The target is a bacterial DUF2794 domain-containing protein.

Target sequence: MNRNLKLVVNNLKKDEEIKYFFEKNELKIILDLYAKMVSEGSWRDYGLSISSKQVSFSVFKNAAENAIYKICKNFKPSNKNLRYLITDTNGKILKNSFDLENLLKNTNWKKLKN

Starting binder sequence: SEEEKKRKFKAFIRAFLDNTLDFLEEALKKVEKADMKDKKLKRVKINTYKNGIEAIELALKNLDKIKANGQFSQPIPYIDLDQ

In silico complex, binder last:
């Protein structure tokens, strides 16, 4: 595989026509932020992953390092405030919200983990 | 059955990839037409969308090779920012 592409999907739910991925409006919010951060020189690469429980957008400072942050959407969160998460590389929840746009807009990316 | 699980897995991954590809293609068309004042940001967006489209198309071509386990690292190449 030329691009280190790995796509992980664990459990498929047979009974629901549920979109277990980022919706188009969610992708727009995330990729607008990503492009701004890349333009500023803060982020370099991104990745996508998907499982039965969540979809995530990972950001990287450079190609040789692990992701520095993950922006995650939980499909069935234990409460609505855990729908969207920002985590570190180890999965530690750094911030969470029921609203993706507010989550990303209210995050000071310079102080979050640098 | 094992064959049914594999078929449903591929269908789910195809839907995920198709949804993402459809977004990226539409976003690329919109940004190419946009009269953006920030030319660096426009170039970054175009590169982001093009690199994503290429990665998703490669994944679709290799759908049968995508495994149901493990963690992904990154599906697309990094974006090279010109000065």
């Amino acid at each position: 595989m030329n691009r280190n592409l790995k796509l992980v999907v664990n459990n498929l739910k047979k009974d629901e026509e549920i979109k277990y991925f980022f919706e188009k409006n969610e992708l727009k919010i995330i990729l607008d932020l990503y492009a701004k951060m890349v333009s500023e020189g803060s982020w370099r690469d991104y990745g996508l992953s998907i499982s039965s429980k969540q979809v995530s957008f990972s950001v990287f400072k450079n190609a040789a390092e692990n992701a520095i942050y993950k922006i995650c959407k939980n499909f069935k969160p234990s409460n609505k405030n855990l729908r969207y998460l920002i985590t570190d590389t180890n999965g530690k929840i750094l911030k969470n919200s029921f609203d993706l746009e507010n989550l990303l807009k209210n995050t000071n990316w310079k102080k979050l983990k640098n | 059955s094992e064959e049914e699980k594999k078929r449903k897995f591929k269908a789910f991954i195809r839907a995920f990839l198709d949804n993402t590809l459809d977004f990226l293609e539409e976003a690329l068309k919109k940004v190419e037409k946009a009269d953006m004042k920030d030319k660096k940001l426009k170039r970054v967006k175009i590169n982001t969308y093009k690199n994503g489209i290429e990665a998703i198309e490669l994944a679709l071509k290799n759908l049968d090779k995508i495994k149901a386990n493990g963690q992904f690292s990154q599906p697309i190449p990094y974006i090279d920012l010109d000065q």

All structures and binding effects here are predictions, not measurements, and may be mistaken.

## Variant 1

Lys8Arg + Thr48Trp ranks far worse than the starting binder, the current parent. Lys8, in the binder's first helix, only grazes target Leu12, while Thr48, in the second, sits against target Tyr34 and Tyr46. The variant cannot be placed reliably. An indole probably overfills the threonine's space, though neither replacement is tested alone.

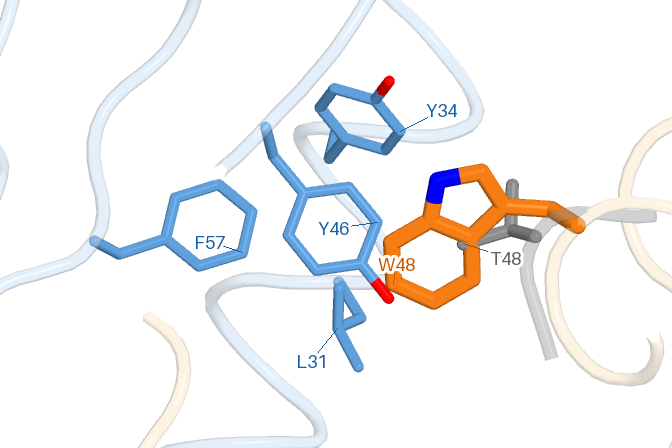
Thr48Trp laid onto the parent's pose near target Leu31, Tyr34 and Tyr46, with the old side chain gray, the new one orange and target residues blue. The close-ups each come from a single predicted structure, whose polar contacts are dashed; the text goes by what most predictions agree on, which may be fewer bonds.

## Variant 2

Phe16Leu gives far lower predicted affinity. From the first helix, the parent's ring reaches target Phe21, Leu48, Ile50 and Val55; with leucine, no dependable binding mode emerges. Hydrophobicity alone seems insufficient, and this patch probably needs a large, flat, nonpolar side chain.

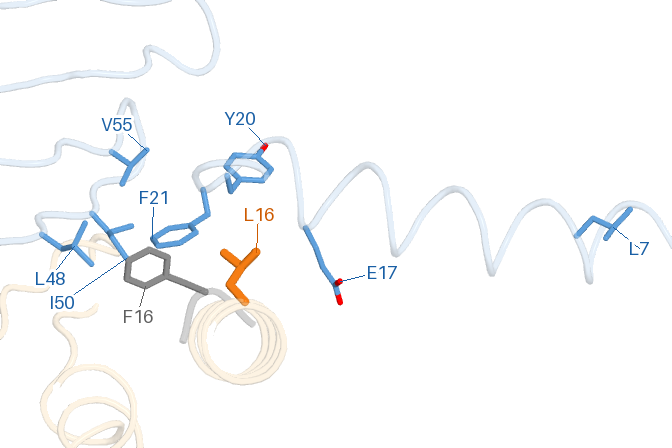
Phe16Leu among target Phe21, Leu48, Ile50 and Val55.

## Variant 3

Ala15Ile + Leu24Lys ranks far worse, with no credible complex. These first-helix residues only brush the target in the parent, Ala15 at Phe21 and Leu24 at Leu31. Isoleucine may crowd the interface, or lysine may bring charge into nonpolar packing; the pair cannot tell us which.

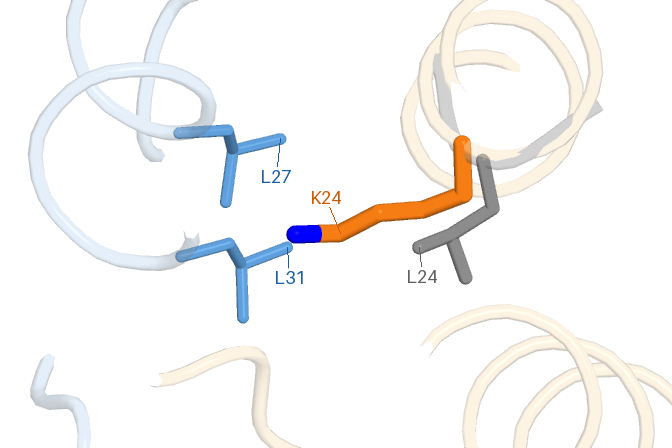
Leu24Lys laid onto the parent's pose beside target Leu27 and Leu31.

## Variant 4

With Tyr78Phe, predicted affinity is higher, and this variant becomes the parent. The tyrosine, in a loop near the binder's C-terminus, lay against target Arg44, Asp45 and Ala63, with a backbone hydrogen bond to Asp45. The binder now resettles, and Phe78 pairs backbone to backbone with target Leu48. Losing the hydroxyl may favor a different alignment along the target's strand, though the contacts do not show why.

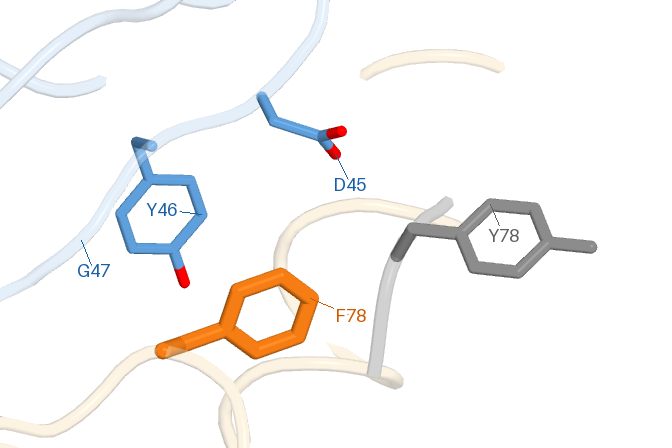
Tyr78Phe near target Asp45, Tyr46 and Gly47, with the old binder laid onto the new pose.

## Variant 5

Leu81Met ranks worse than the new parent. Leucine, further along the same loop, lightly touches target Ile50, whereas methionine holds no lasting contact and the binder moves. The more flexible side chain may anchor the tail less well, although so faint a contact explains little.

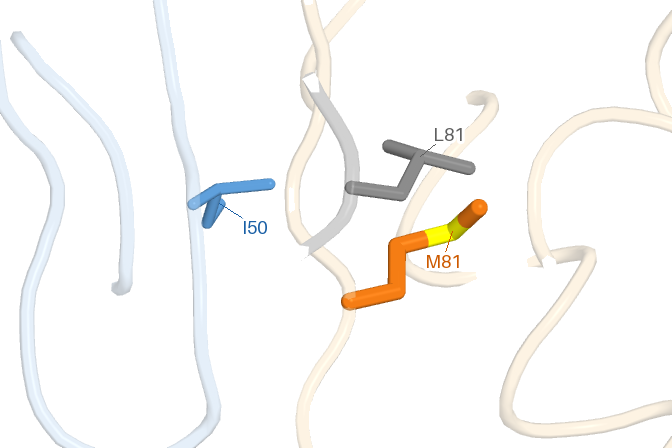
Leu81Met near target Ile50.

## Variant 6

Predicted affinity is lower for Phe12Tyr. In the first helix, phenylalanine rests against target Tyr20, Ile50 and Ser51. Tyrosine keeps Tyr20 and Ile50 and adds a hydrogen bond to the Tyr20 backbone, but loses Ser51. Perhaps that bond does not repay the cost of taking the hydroxyl out of water.

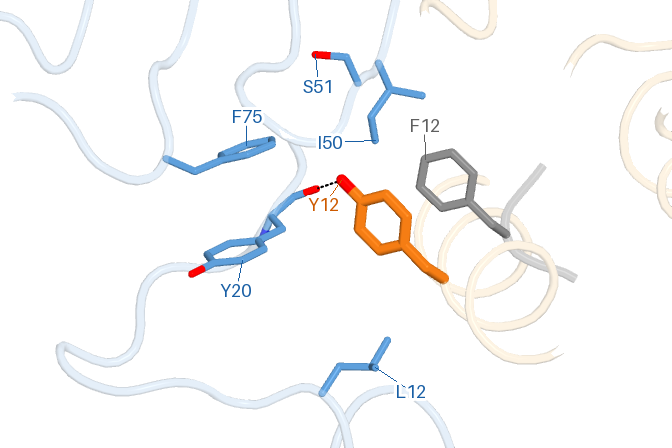
Phe12Tyr beside target Tyr20, Ile50 and Ser51.

## Variant 7

Asp22Glu ranks about level with the parent, which is kept. Either acid on the first helix lies against target Lys24 and forms a salt bridge with it, despite some movement of the binder. A flexible lysine can presumably accommodate both lengths.

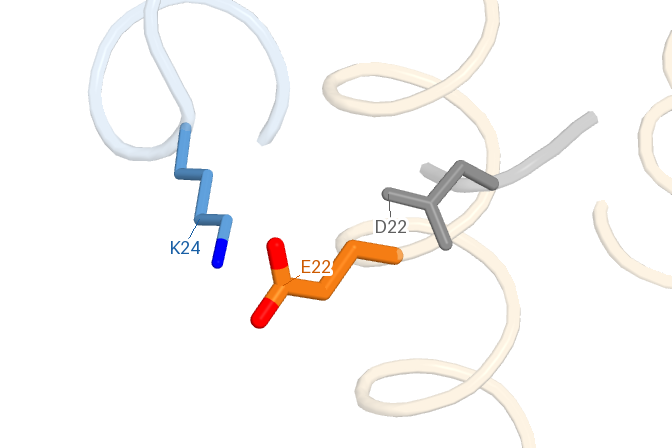
Asp22Glu facing target Lys24.

## Variant 8

Ile79Leu leaves predicted affinity essentially unchanged and is not carried forward. In the binder's C-terminal loop, isoleucine skims target Leu48 and leucine meets it more fully. That extra packing from a side chain of equal size apparently adds little.

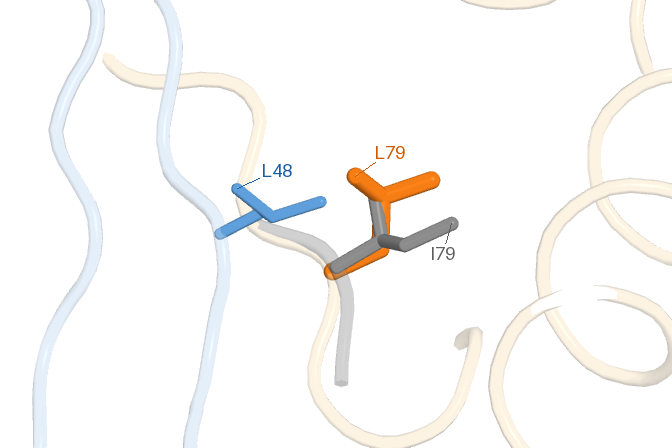
Ile79Leu next to target Leu48.

## Variant 9

Ile79Phe ranks worse. The light touch on target Leu48 disappears and the ring finds no stable partner. The binder repositions, bringing its Phe16 against target Val55, without making up the loss. Position 79 seems to accept a medium aliphatic side chain more readily than a bulky ring.

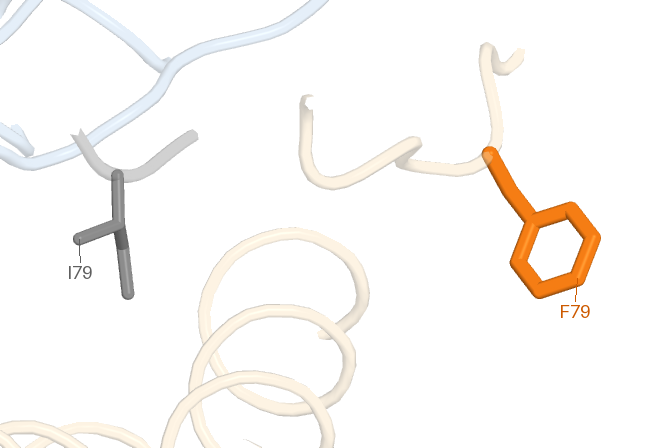
Ile79Phe with the old binder laid onto the new pose, where no target residue is close enough to draw.

## Variant 10

Gly52Val lowers predicted affinity sharply. Glycine, in the second helix, just reaches target Tyr46; valine presses against both Tyr46 and Leu31. The binder is displaced: its Phe9 meets target Ser52, its Phe12 trades Ile50 for Glu16 and Glu17, and its Phe16 loses Leu48 and Ile50. Valine probably acts as a wedge, gaining local contact at the expense of the aromatic anchors.

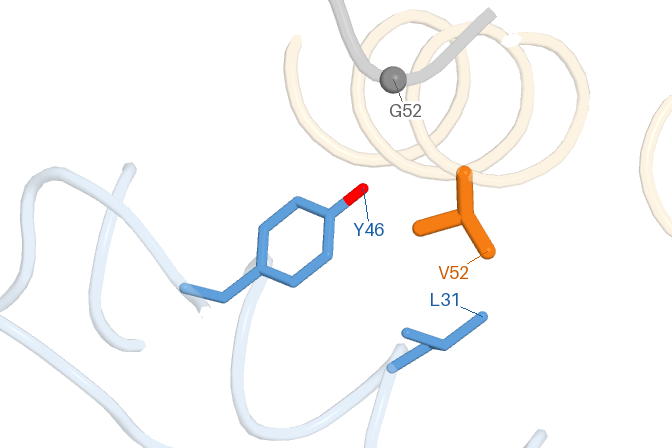
Gly52Val against target Leu31 and Tyr46.

## Variant 11

Val44Phe ranks far worse. Valine on the second helix nestles against Ala35, Val38 and Ser39 of the target's helix, while the variant has no trustworthy placement. Closely apposed helices probably leave too little room for a ring.

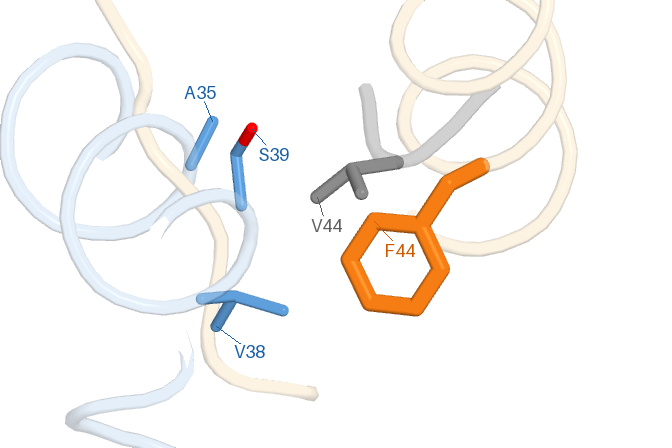
Val44Phe laid onto the parent's pose at target Ala35, Val38 and Ser39.

## Variant 12

Phe78Gly has lower predicted affinity. The backbone hydrogen bond from this loop position to target Leu48 fades to a glancing contact as the binder moves. Glycine could chemically make the same bond, so phenylalanine may help by restraining the main chain.

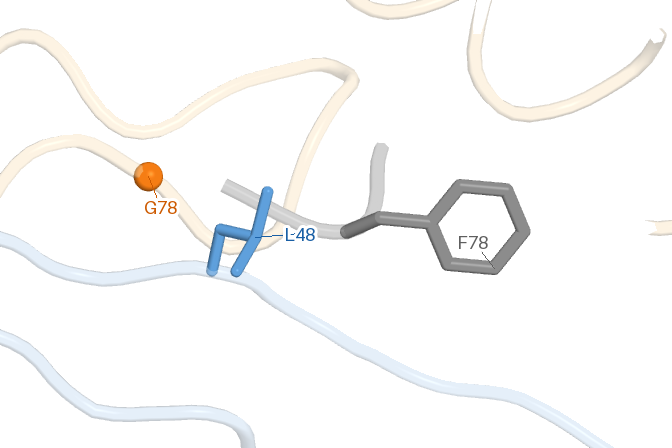
Phe78Gly near target Leu48, with the old binder laid onto the new pose.

## Variant 13

Phe16His + Lys40Leu ranks far below the parent and yields no convincing complex. Phe16 had covered target Phe21, Leu48 and Ile50, while Lys40, on the second helix, lay against target Ser39 and hydrogen-bonded to its backbone. A smaller, polar ring probably suits the patch poorly, and leucine cannot make lysine's side-chain bond. Either could be responsible.

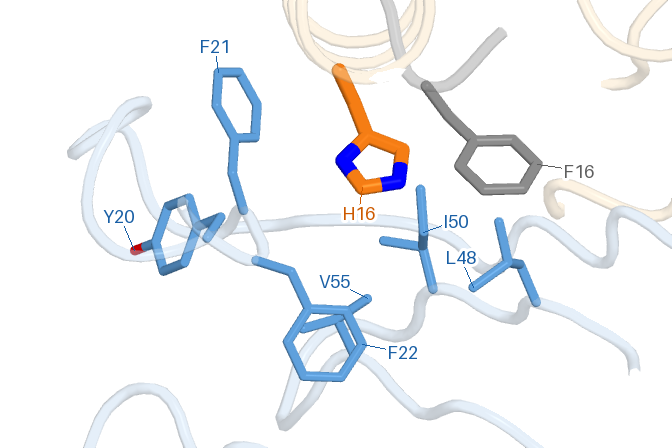
Phe16His among target Phe21, Leu48 and Ile50.

## Variant 14

For Phe23Asp, predicted affinity is far lower. The first-helix ring spans target Lys24, Leu27, Lys28 and Leu31, and with aspartate the binding mode becomes uncertain. Although the lysines might seem to invite an acid, this site probably wants nonpolar cover for their long stems and the leucines.

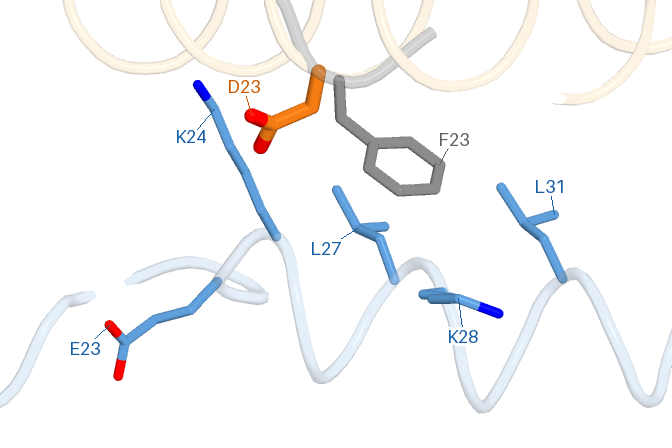
Phe23Asp laid onto the parent's pose beside target Lys24, Leu27, Lys28 and Leu31.

## Variant 15

Gln74Ile + Asp82Ser ranks better and becomes the parent. Gln74, in the binder's strand, had no persistent contact; Ile74 pairs backbone to backbone with target Leu48. In the tail, Ser82 gives up the backbone pairing that Asp82 made with target Ile50. As the binder realigns, its Phe72 takes over that pairing and leans on Ile50, and its Thr48 gains a backbone hydrogen bond to target Tyr46.

The binder's strand thus takes over from its tail along the target's strand. Isoleucine's preference for extended structure may help, but the gain belongs to the pair.

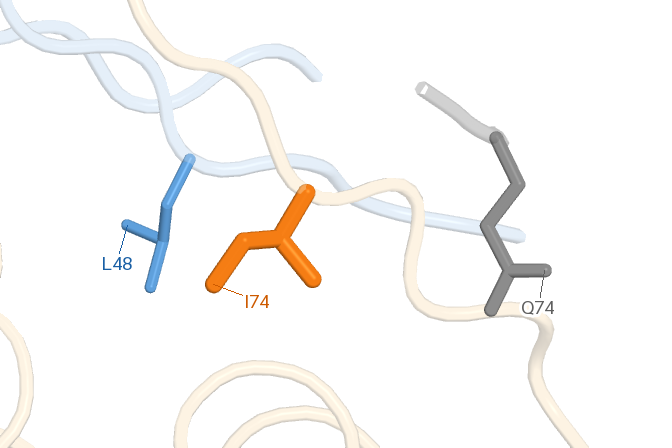
Gln74Ile beside target Leu48, with the old binder laid onto the new pose.

## Variant 16

Ala15Gly + Val31Ala makes little difference to the ranking, so the parent stays. Ala15 now sits against target Phe21, a contact that glycine weakens, and position 31, later in the first helix, stays clear of the target either way. Both positions seem to tolerate trimming, unless their effects cancel.

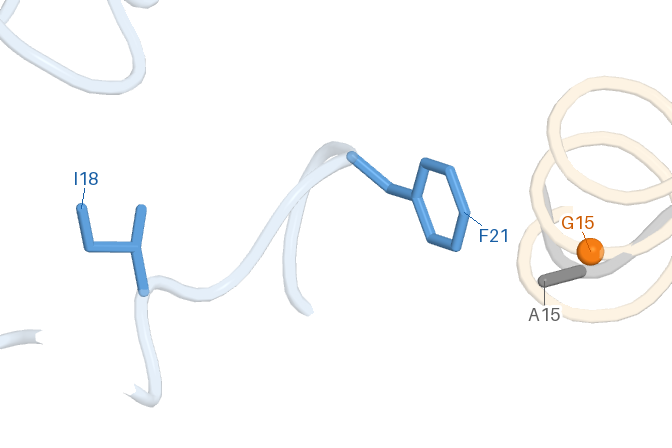
Ala15Gly near target Ile18 and Phe21.

## Variant 17

Phe12Tyr + Phe72Asp gives much lower predicted affinity. Tyr12 again bonds to the target's Tyr20 backbone, touching Tyr20 and Ile50 but losing Ser51. Asp72 loses both the packing and the backbone pairing with target Ile50.

The binder shifts, and its Thr48, Ser73 and Ile74 lose hydrogen bonds to target Tyr46, Ser49 and Leu48, respectively. New contacts from binder Thr20 to target Leu27, and binder Phe78 to target Gly47 and Phe60, do not compensate. Phe12Tyr alone cost less in an earlier parent, suggesting that aspartate adds to the damage by loosening the strand.

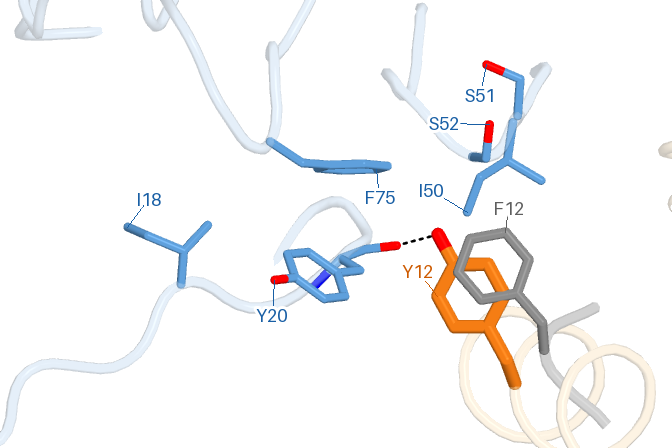
Phe12Tyr near target Tyr20, Ile50 and Ser51.

## Variant 18

Leu24Arg + Ile74Asp ranks far worse, and the binder finds no reliable position. Leu24 had grazed target Leu31, and Ile74 had paired with the target's Leu48 backbone. Arginine may disturb nonpolar packing, as suspected for lysine here, while aspartate is a poor strand former. Their effects cannot be separated.

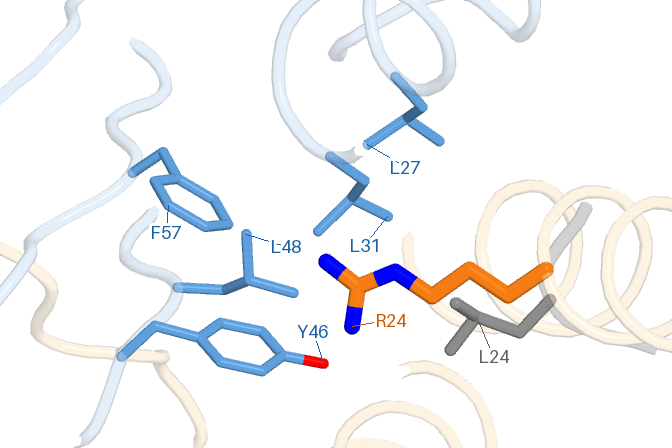
Leu24Arg laid onto the parent's pose near target Leu27, Leu31 and Leu48.

## What the target favors

The best design is variant 15, carrying Gln74Ile + Tyr78Phe + Asp82Ser. It ranks far better than the start, and its interface is predicted with confidence.

Final binder sequence: SEEEKKRKFKAFIRAFLDNTLDFLEEALKKVEKADMKDKKLKRVKINTYKNGIEAIELALKNLDKIKANGQFSIPIPFIDLSQ

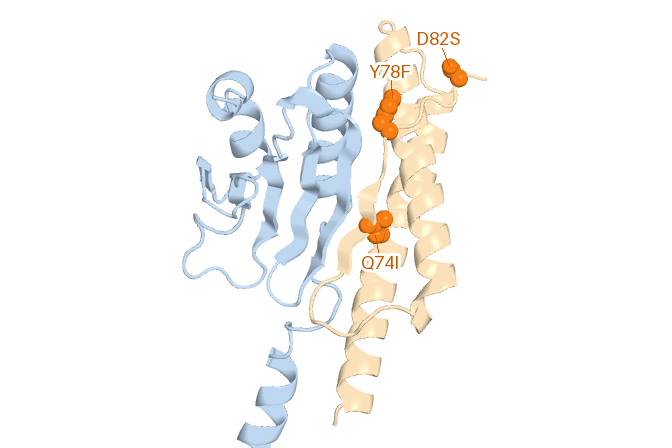
The final complex, with the target pale blue, the binder pale orange and side chains that differ from the start as orange spheres.

On the binder's first helix, the predictions favor phenylalanines: Phe12 against target Ile50 and Ser51, Phe16 over Phe21, Leu48 and Ile50, and Phe23 across Lys24, Leu27, Lys28 and Leu31. Either acid serves at binder position 22, opposite target Lys24.

On the second helix, they favor small residues: Val44 against the target's helix, Gly52 near its Tyr46 and, less certainly, Thr48. Binder Lys40 and Lys45 supply polar links to target Ser39 and Asp32, though neither is tested alone.

Along the target's strand, they favor backbone pairing through hydrophobic residues, with binder Phe72, Ile74 and Ile76 opposite target Ile50, Leu48 and Tyr46. Phenylalanine is preferred to tyrosine or glycine at binder position 78, which ends up against target Val38 with a backbone hydrogen bond to Asp45.

The predictions argue against shrinking the aromatic anchors or making them polar, and against adding bulk where the second helix approaches the target. Charges at binder positions 24, 72 and 74 also look unfavorable, although that evidence comes only from paired replacements.